Target, the host attachment protein from Alphaproteobacteria (possibly a single domain of it): MTERPKLPHEGMVLVSDGRKALLLRNAGNEIDWNLTVDKVLEVPDNPPTAEQGTDKPGRAFASDGARSAVGQTDWHDLAEASFAGDVAKAFEQAAAQAKAVIVVAPPRTLAELRRQFSPPFKARIVAEVDKDLTRHPVHDIEKHLRAEP

Starting design, a minibinder of 81 residues: MSELMLRILEEIIEEVDLEGMSEEEKIRILAKRLYDRLESIIFEKYKDDFSAYVEYYIYLQEAYPEIRRFVREYLEEEEEQ

Folding the sequences together gives this model.
Amino acid sequence: MTERPKLPHEGMVLVSDGRKALLLRNAGNEIDWNLTVDKVLEVPDNPPTAEQGTDKPGRAFASDGARSAVGQTDWHDLAEASFAGDVAKAFEQAAAQAKAVIVVAPPRTLAELRRQFSPPFKARIVAEVDKDLTRHPVHDIEKHLRAEP
Amino acid sequence: MSELMLRILEEIIEEVDLEGMSEEEKIRILAKRLYDRLESIIFEKYKDDFSAYVEYYIYLQEAYPEIRRFVREYLEEEEEQ
């Protein structure tokens, strides 16, 4: 009943898990796929300094040491919450000329991505796969998507 | 790299049936399988380091024409025997 998704030459695949993303491009065709890495995104390990490029005059934040462990936890949570937005923007830009795209991500990440994509871009999504395939080499991701369901 | 590639290529040749195929089709099949095997090796080596895996994968991806050339040269030498 459900047919295998068709991914033409230059079609794109997003594979993400909320902390990292692979933006893949099909250098092959609908019959012989050849997914190649176009772009990679990751959540940064170190937070940007909040005072970098900021002007909060009249107050020294002398409590930087107090935020070492807790601040890193808060930063990771904040970075992950904003990551889907960064990924969606980058993917929509990278795939601006693609006639068909596939989106692969765990359910929470997928839902966030769908909220970020423009309606015209969503019309080009030929398949959504709610799995974390970032734990596989690219050729296995390719096999998985071609073999569906 | 070239000794690893030769070893892997010889294993692939024992696994596939190339009878009746043109030389270009043989090169395409063998080069793709060799490429996939090399990617698997890189992935296993760096499966706990996503940045390293991607860096080496991109390097491998850029080397695909060299992998095709390696396979072509192997097949040409085999014909001389």

The site has two parts. The binder's second helix meets the target stretch from Arg135 to His139, where a loop runs into a helix. Its third helix lies across target strands that present the nonpolar Leu22, Val37 and Val40 along with the charged Lys20 and Glu42, and it also reaches target Val138.

Structures and outcomes alike are computed predictions, with nothing measured at the bench. Each candidate is made from the running best, initially the starting design, and compared with it. Mutations always refer to the binder.

Phe50Asn, in the third helix, ranks lower. The phenylalanine rests against target Lys20, Leu22, Val40 and Glu42, whereas with asparagine the binder cannot be placed reliably. A small polar amide is probably a poor substitute for a ring that covers nonpolar strand surface.

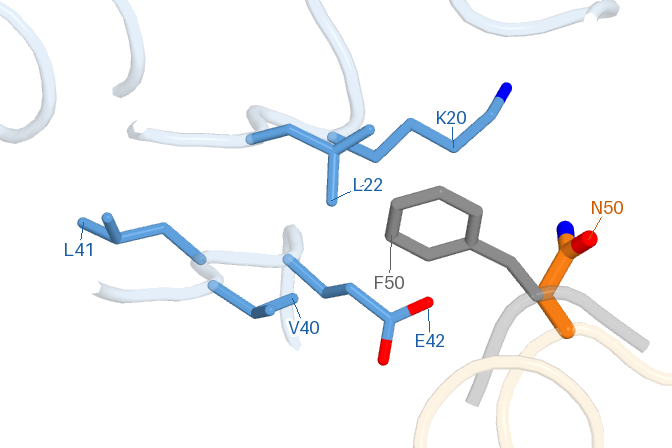
Phe50Asn laid onto the earlier design's pose, with the old side chain gray, the new one orange and target residues, including Lys20, Leu22, Val40 and Glu42, blue. The close-ups each come from a single predicted structure, whose polar contacts are dashed; some don't hold up in repeat predictions, and the text doesn't count them.

Glu39Leu, in the second helix, is predicted to be harmful. The glutamate lies against target Pro137, Val138 and His139, and hydrogen bonds to the backbone of Val138 and His139 and to the His139 side chain. Leucine's side chain cannot make such bonds, which may be why no dependable complex emerges.

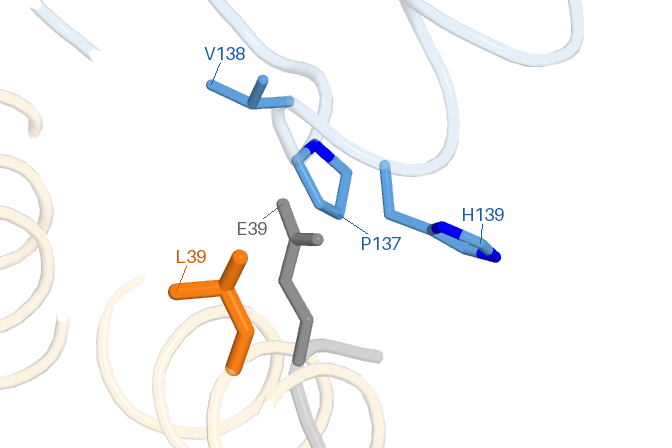
Glu39Leu beside target Pro137, Val138 and His139.

Asp36His makes little difference to the ranking and is not kept. Either side chain touches target His139 from the second helix, so this contact does not seem to require a negative charge.

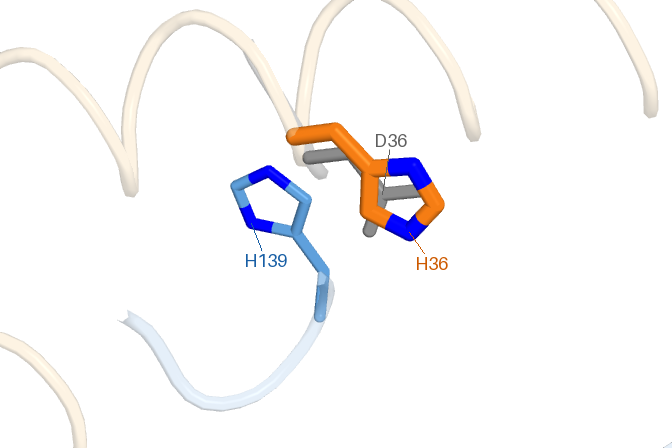
Asp36His with target His139.

With Phe43Leu, the design ranks lower. The phenylalanine, also in the second helix, leans on the target loop at Arg135, His136 and Pro137; leucine leaves the binding mode uncertain. Arginine, histidine and proline all pair well with aromatic faces, and a smaller aliphatic group probably covers them less well.

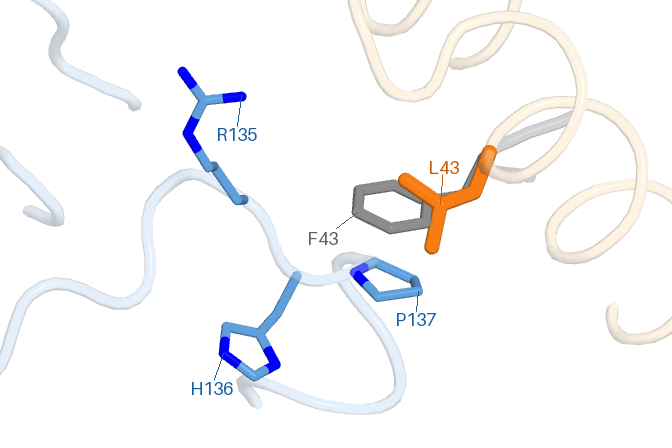
Phe43Leu at target Arg135, His136 and Pro137.

Glu39Val ranks below the running best, and the model settles on no trustworthy arrangement. Valine has nothing to replace the glutamate's hydrogen bonds to target Val138 and His139, and its branching next to the backbone is generally unfavorable in a helix.

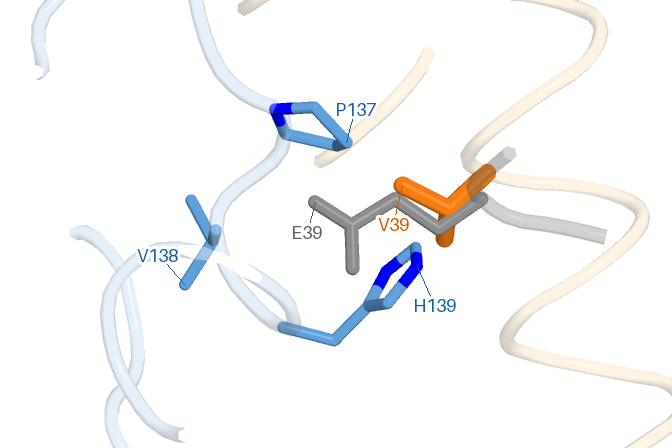
Glu39Val near target Pro137, Val138 and His139.

The prediction for Glu39Phe is harmful too, with the binder's position again unresolved. A ring offers more surface to target Pro137, Val138 and His139, but bulk apparently cannot stand in for the glutamate's polar bonds.

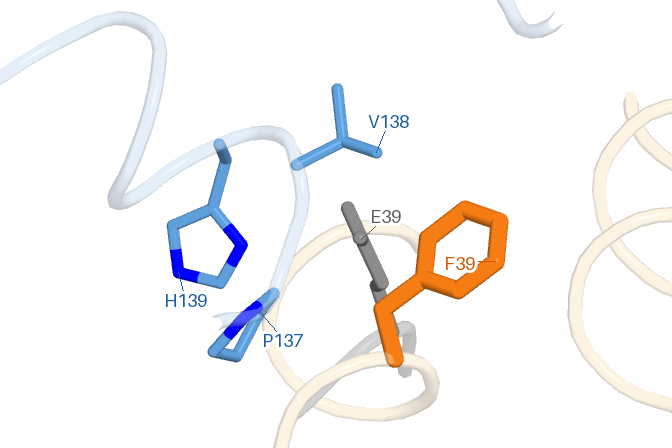
Glu39Phe shown with target Pro137, Val138 and His139.

Glu39Asp ranks far higher and becomes the running best. Aspartate keeps the hydrogen bonds to the backbone of target Val138 and His139 and to the His139 side chain, while its packing narrows to His139. Elsewhere, binder Tyr53 gains contact with target Pro137, and binder Val54 with target Leu22. A carboxylate suits the exposed backbone NH groups at the start of a helix, and holding it on a shorter side chain may let the rest of the binder settle closer.

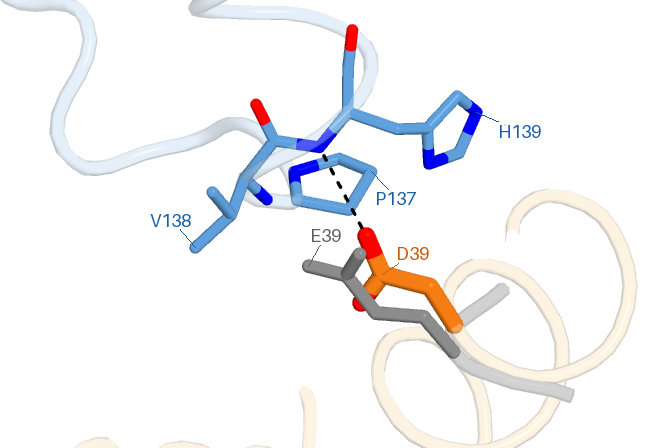
Glu39Asp next to target Pro137, Val138 and His139.

Arg28Tyr is predicted to be harmless but brings no clear gain, so arginine stays. In this comparison, both side chains only graze target Asp32 from the second helix. A new contact between binder Val54 and target Val37 appears without moving the ranking appreciably.

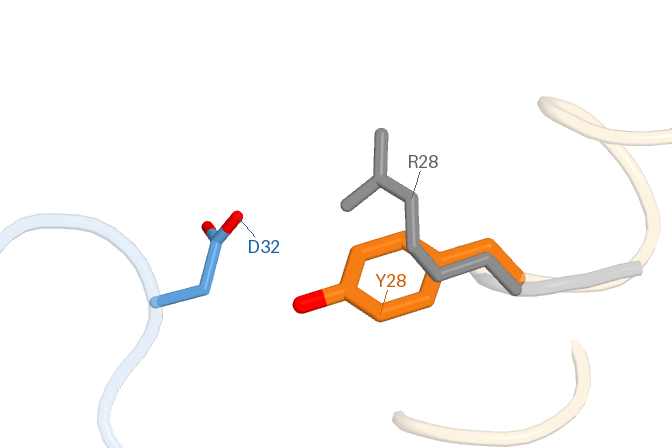
Arg28Tyr with target Asp32.

Tyr53Gln, in the third helix, ranks far lower. The tyrosine sits against target Pro137 and Val138 and hydrogen bonds to the Val138 backbone; the glutamine candidate has no reliable placement. Glutamine can form hydrogen bonds, but it presumably lacks the reach and ring surface to do both jobs.

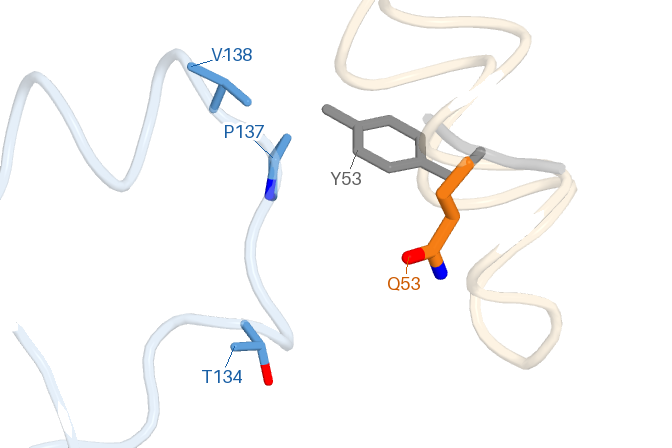
Tyr53Gln near target Thr134, Pro137 and Val138.

Asp39Gln is predicted to be very harmful. The aspartate's hydrogen bonds to target Val138 and His139 give way to an uncertain complex. Glutamine is both longer and uncharged, and the result suggests that polarity alone is not enough here.

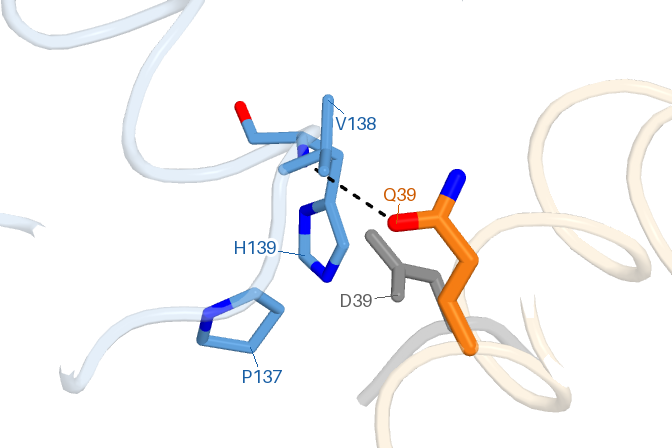
Asp39Gln beside target Pro137, Val138 and His139.

The Phe50Gln candidate falls far below the running best. It gives up the ring lying on target Lys20, Leu22, Val40 and Glu42, and its docking is left in doubt. Although longer than asparagine, glutamine seems equally unable to supply the nonpolar cover this patch favors.

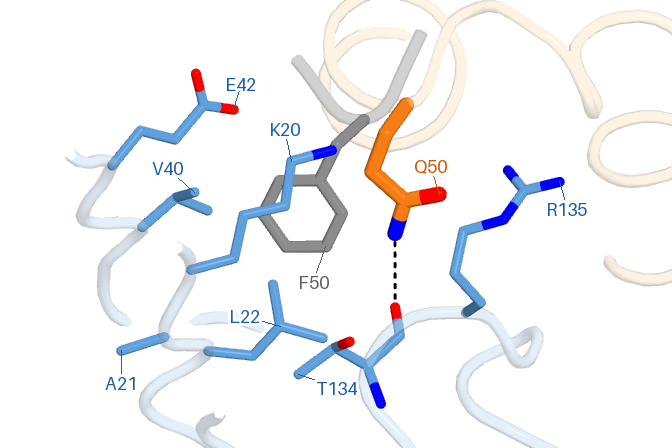
Phe50Gln among target residues including Lys20, Leu22, Val40 and Glu42.

Phe43Trp is predicted to be very helpful and joins Asp39 in the running best. Tryptophan meets the same target residues as phenylalanine, Arg135, His136 and Pro137, so the gain plausibly comes from a broader ring covering the loop more fully. Binder Asp36 also comes close to target Glu42's counterpart in charge on the helix, Glu142, a possible repulsion that does not prevent the improvement.

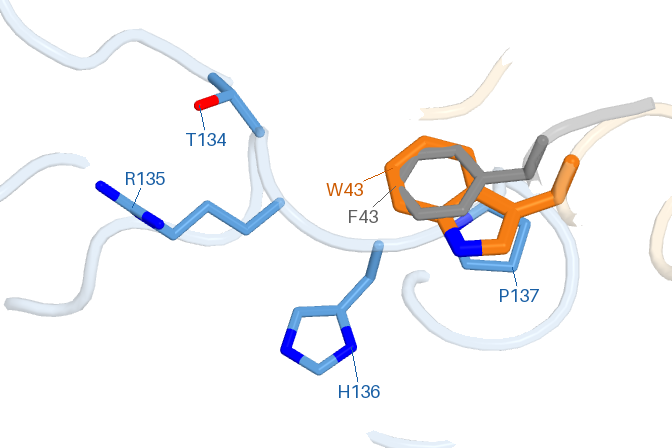
Phe43Trp at target Thr134, Arg135, His136 and Pro137.

Phe50His ranks lower. Histidine still reaches target Lys20 and Leu22 but loses the phenylalanine's contacts with Val40 and Glu42. The smaller, more polar ring appears to span only part of the patch.

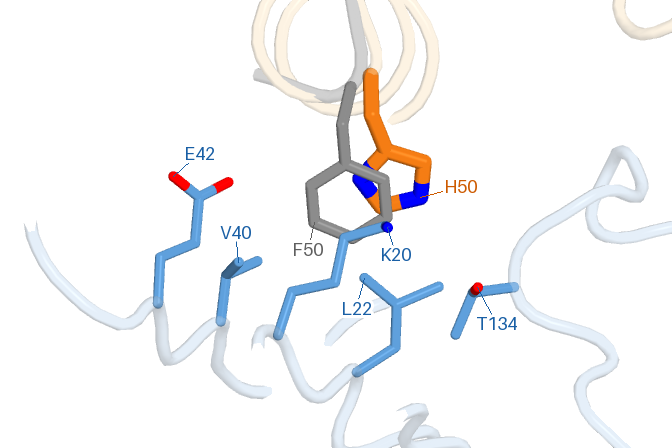
Phe50His with target Lys20, Leu22, Val40, Glu42 and Thr134.

After Tyr57Phe, the ranking is about the same, and tyrosine is retained. Both rings reach from the third helix to target Val37 and Val138, but only tyrosine hydrogen bonds to the backbone of target Leu35. The ring therefore seems to matter more than its hydroxyl.

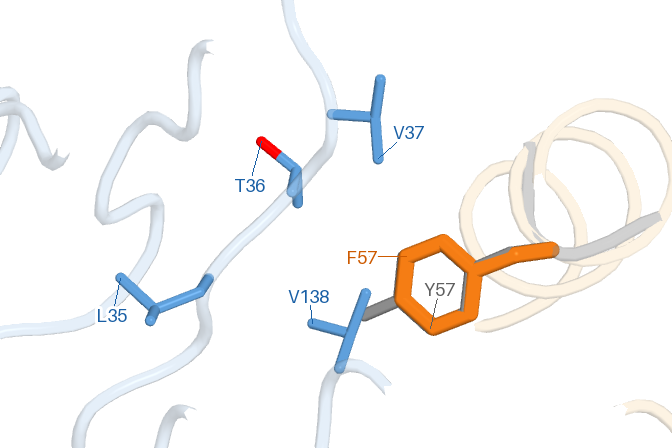
Tyr57Phe beside target Leu35, Thr36, Val37 and Val138.

Ile58His is predicted to do considerable harm. Histidine touches target Val37 just as isoleucine does, but nearby binder Val54 loses its contact with target Leu22. A polar ring may be a poor partner for the valine and may disturb how the third helix sits on the strands.

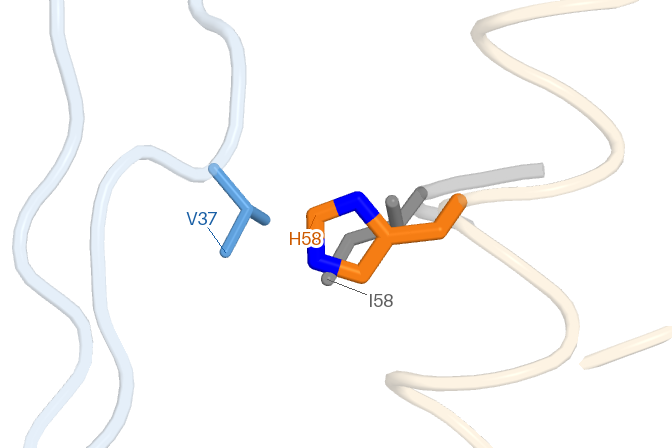
Ile58His next to target Val37.

Phe50Ile ranks much lower. Isoleucine keeps the contacts with target Lys20, Leu22, Val40 and Glu42, so these alone do not explain the drop. Elsewhere, binder Val54 parts from target Leu22, a salt bridge that the running best makes between binder Arg28 and target Asp32 is lost, and binder Asp36 moves away from target Glu142. Together these changes suggest that the binder shifts when a branched side chain replaces the flat ring.

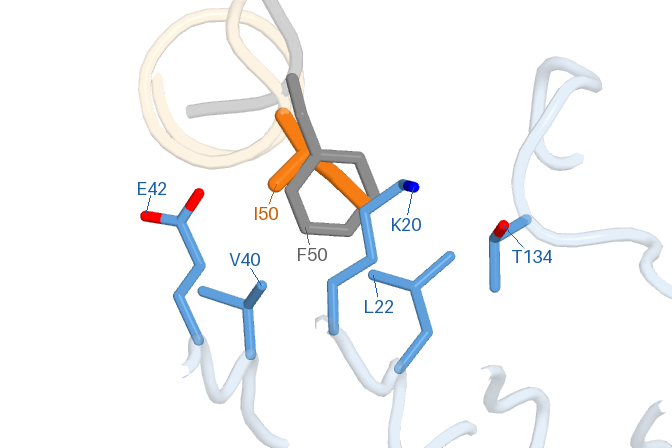
Phe50Ile near target Lys20, Leu22, Val40, Glu42 and Thr134.

Phe50Asn, now made on the design carrying Asp39 and Trp43, ranks far lower. Without the ring against target Lys20, Leu22, Val40 and Glu42, the binder once more has no dependable position. The improvements in the second helix apparently cannot make up for this loss in the third.

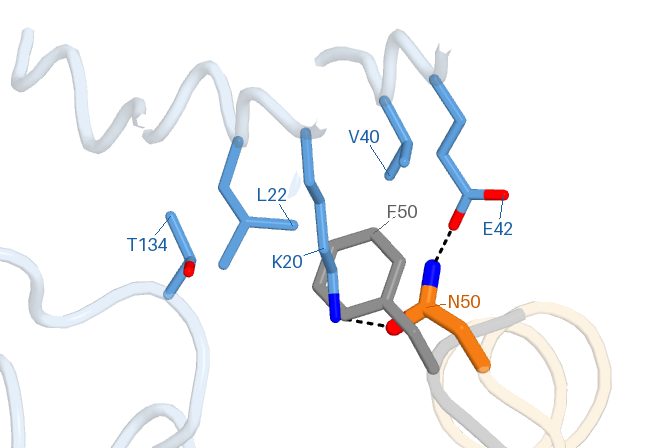
Phe50Asn shown with target Lys20, Leu22, Val40, Glu42 and Thr134.

The best design overall carries Glu39Asp and Phe43Trp. It ranks far higher than the starting design, and its interface is predicted with confidence.

Its sequence: MSELMLRILEEIIEEVDLEGMSEEEKIRILAKRLYDRLDSIIWEKYKDDFSAYVEYYIYLQEAYPEIRRFVREYLEEEEEQ

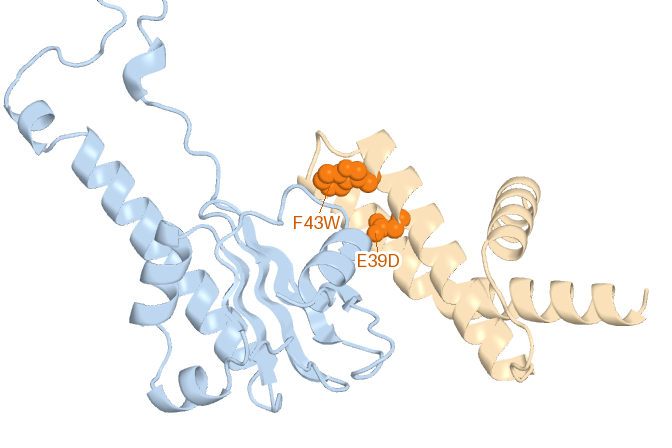
The whole final complex, with the target pale blue, the binder pale orange and the Glu39Asp and Phe43Trp side chains as orange spheres.

Where the target's loop enters its helix, the predictions favor a short carboxylate with aromatic rings nearby. Aspartate at binder position 39 bonds to target Val138 and His139, tryptophan at 43 covers target Arg135 to Pro137, and tyrosine at 53 combines packing with a hydrogen bond to the target Val138 backbone. On the strands they favor nonpolar cover, with phenylalanine at binder position 50 over target Leu22 and Val40, and isoleucine at 58 against target Val37. Contact between binder Val54 and target Leu22 accompanies the higher-ranked designs, though no mutation tests it directly.

There is some latitude at binder positions 28, 36 and 57, where tyrosine, histidine and phenylalanine, respectively, are predicted to be harmless in the designs where they are tried. The predictions argue against nonpolar residues or glutamine at 39, leucine at 43, glutamine at 53 and histidine at 58. At 50, amides, histidine and isoleucine all fall short, which points to a side chain that is both aromatic and nonpolar.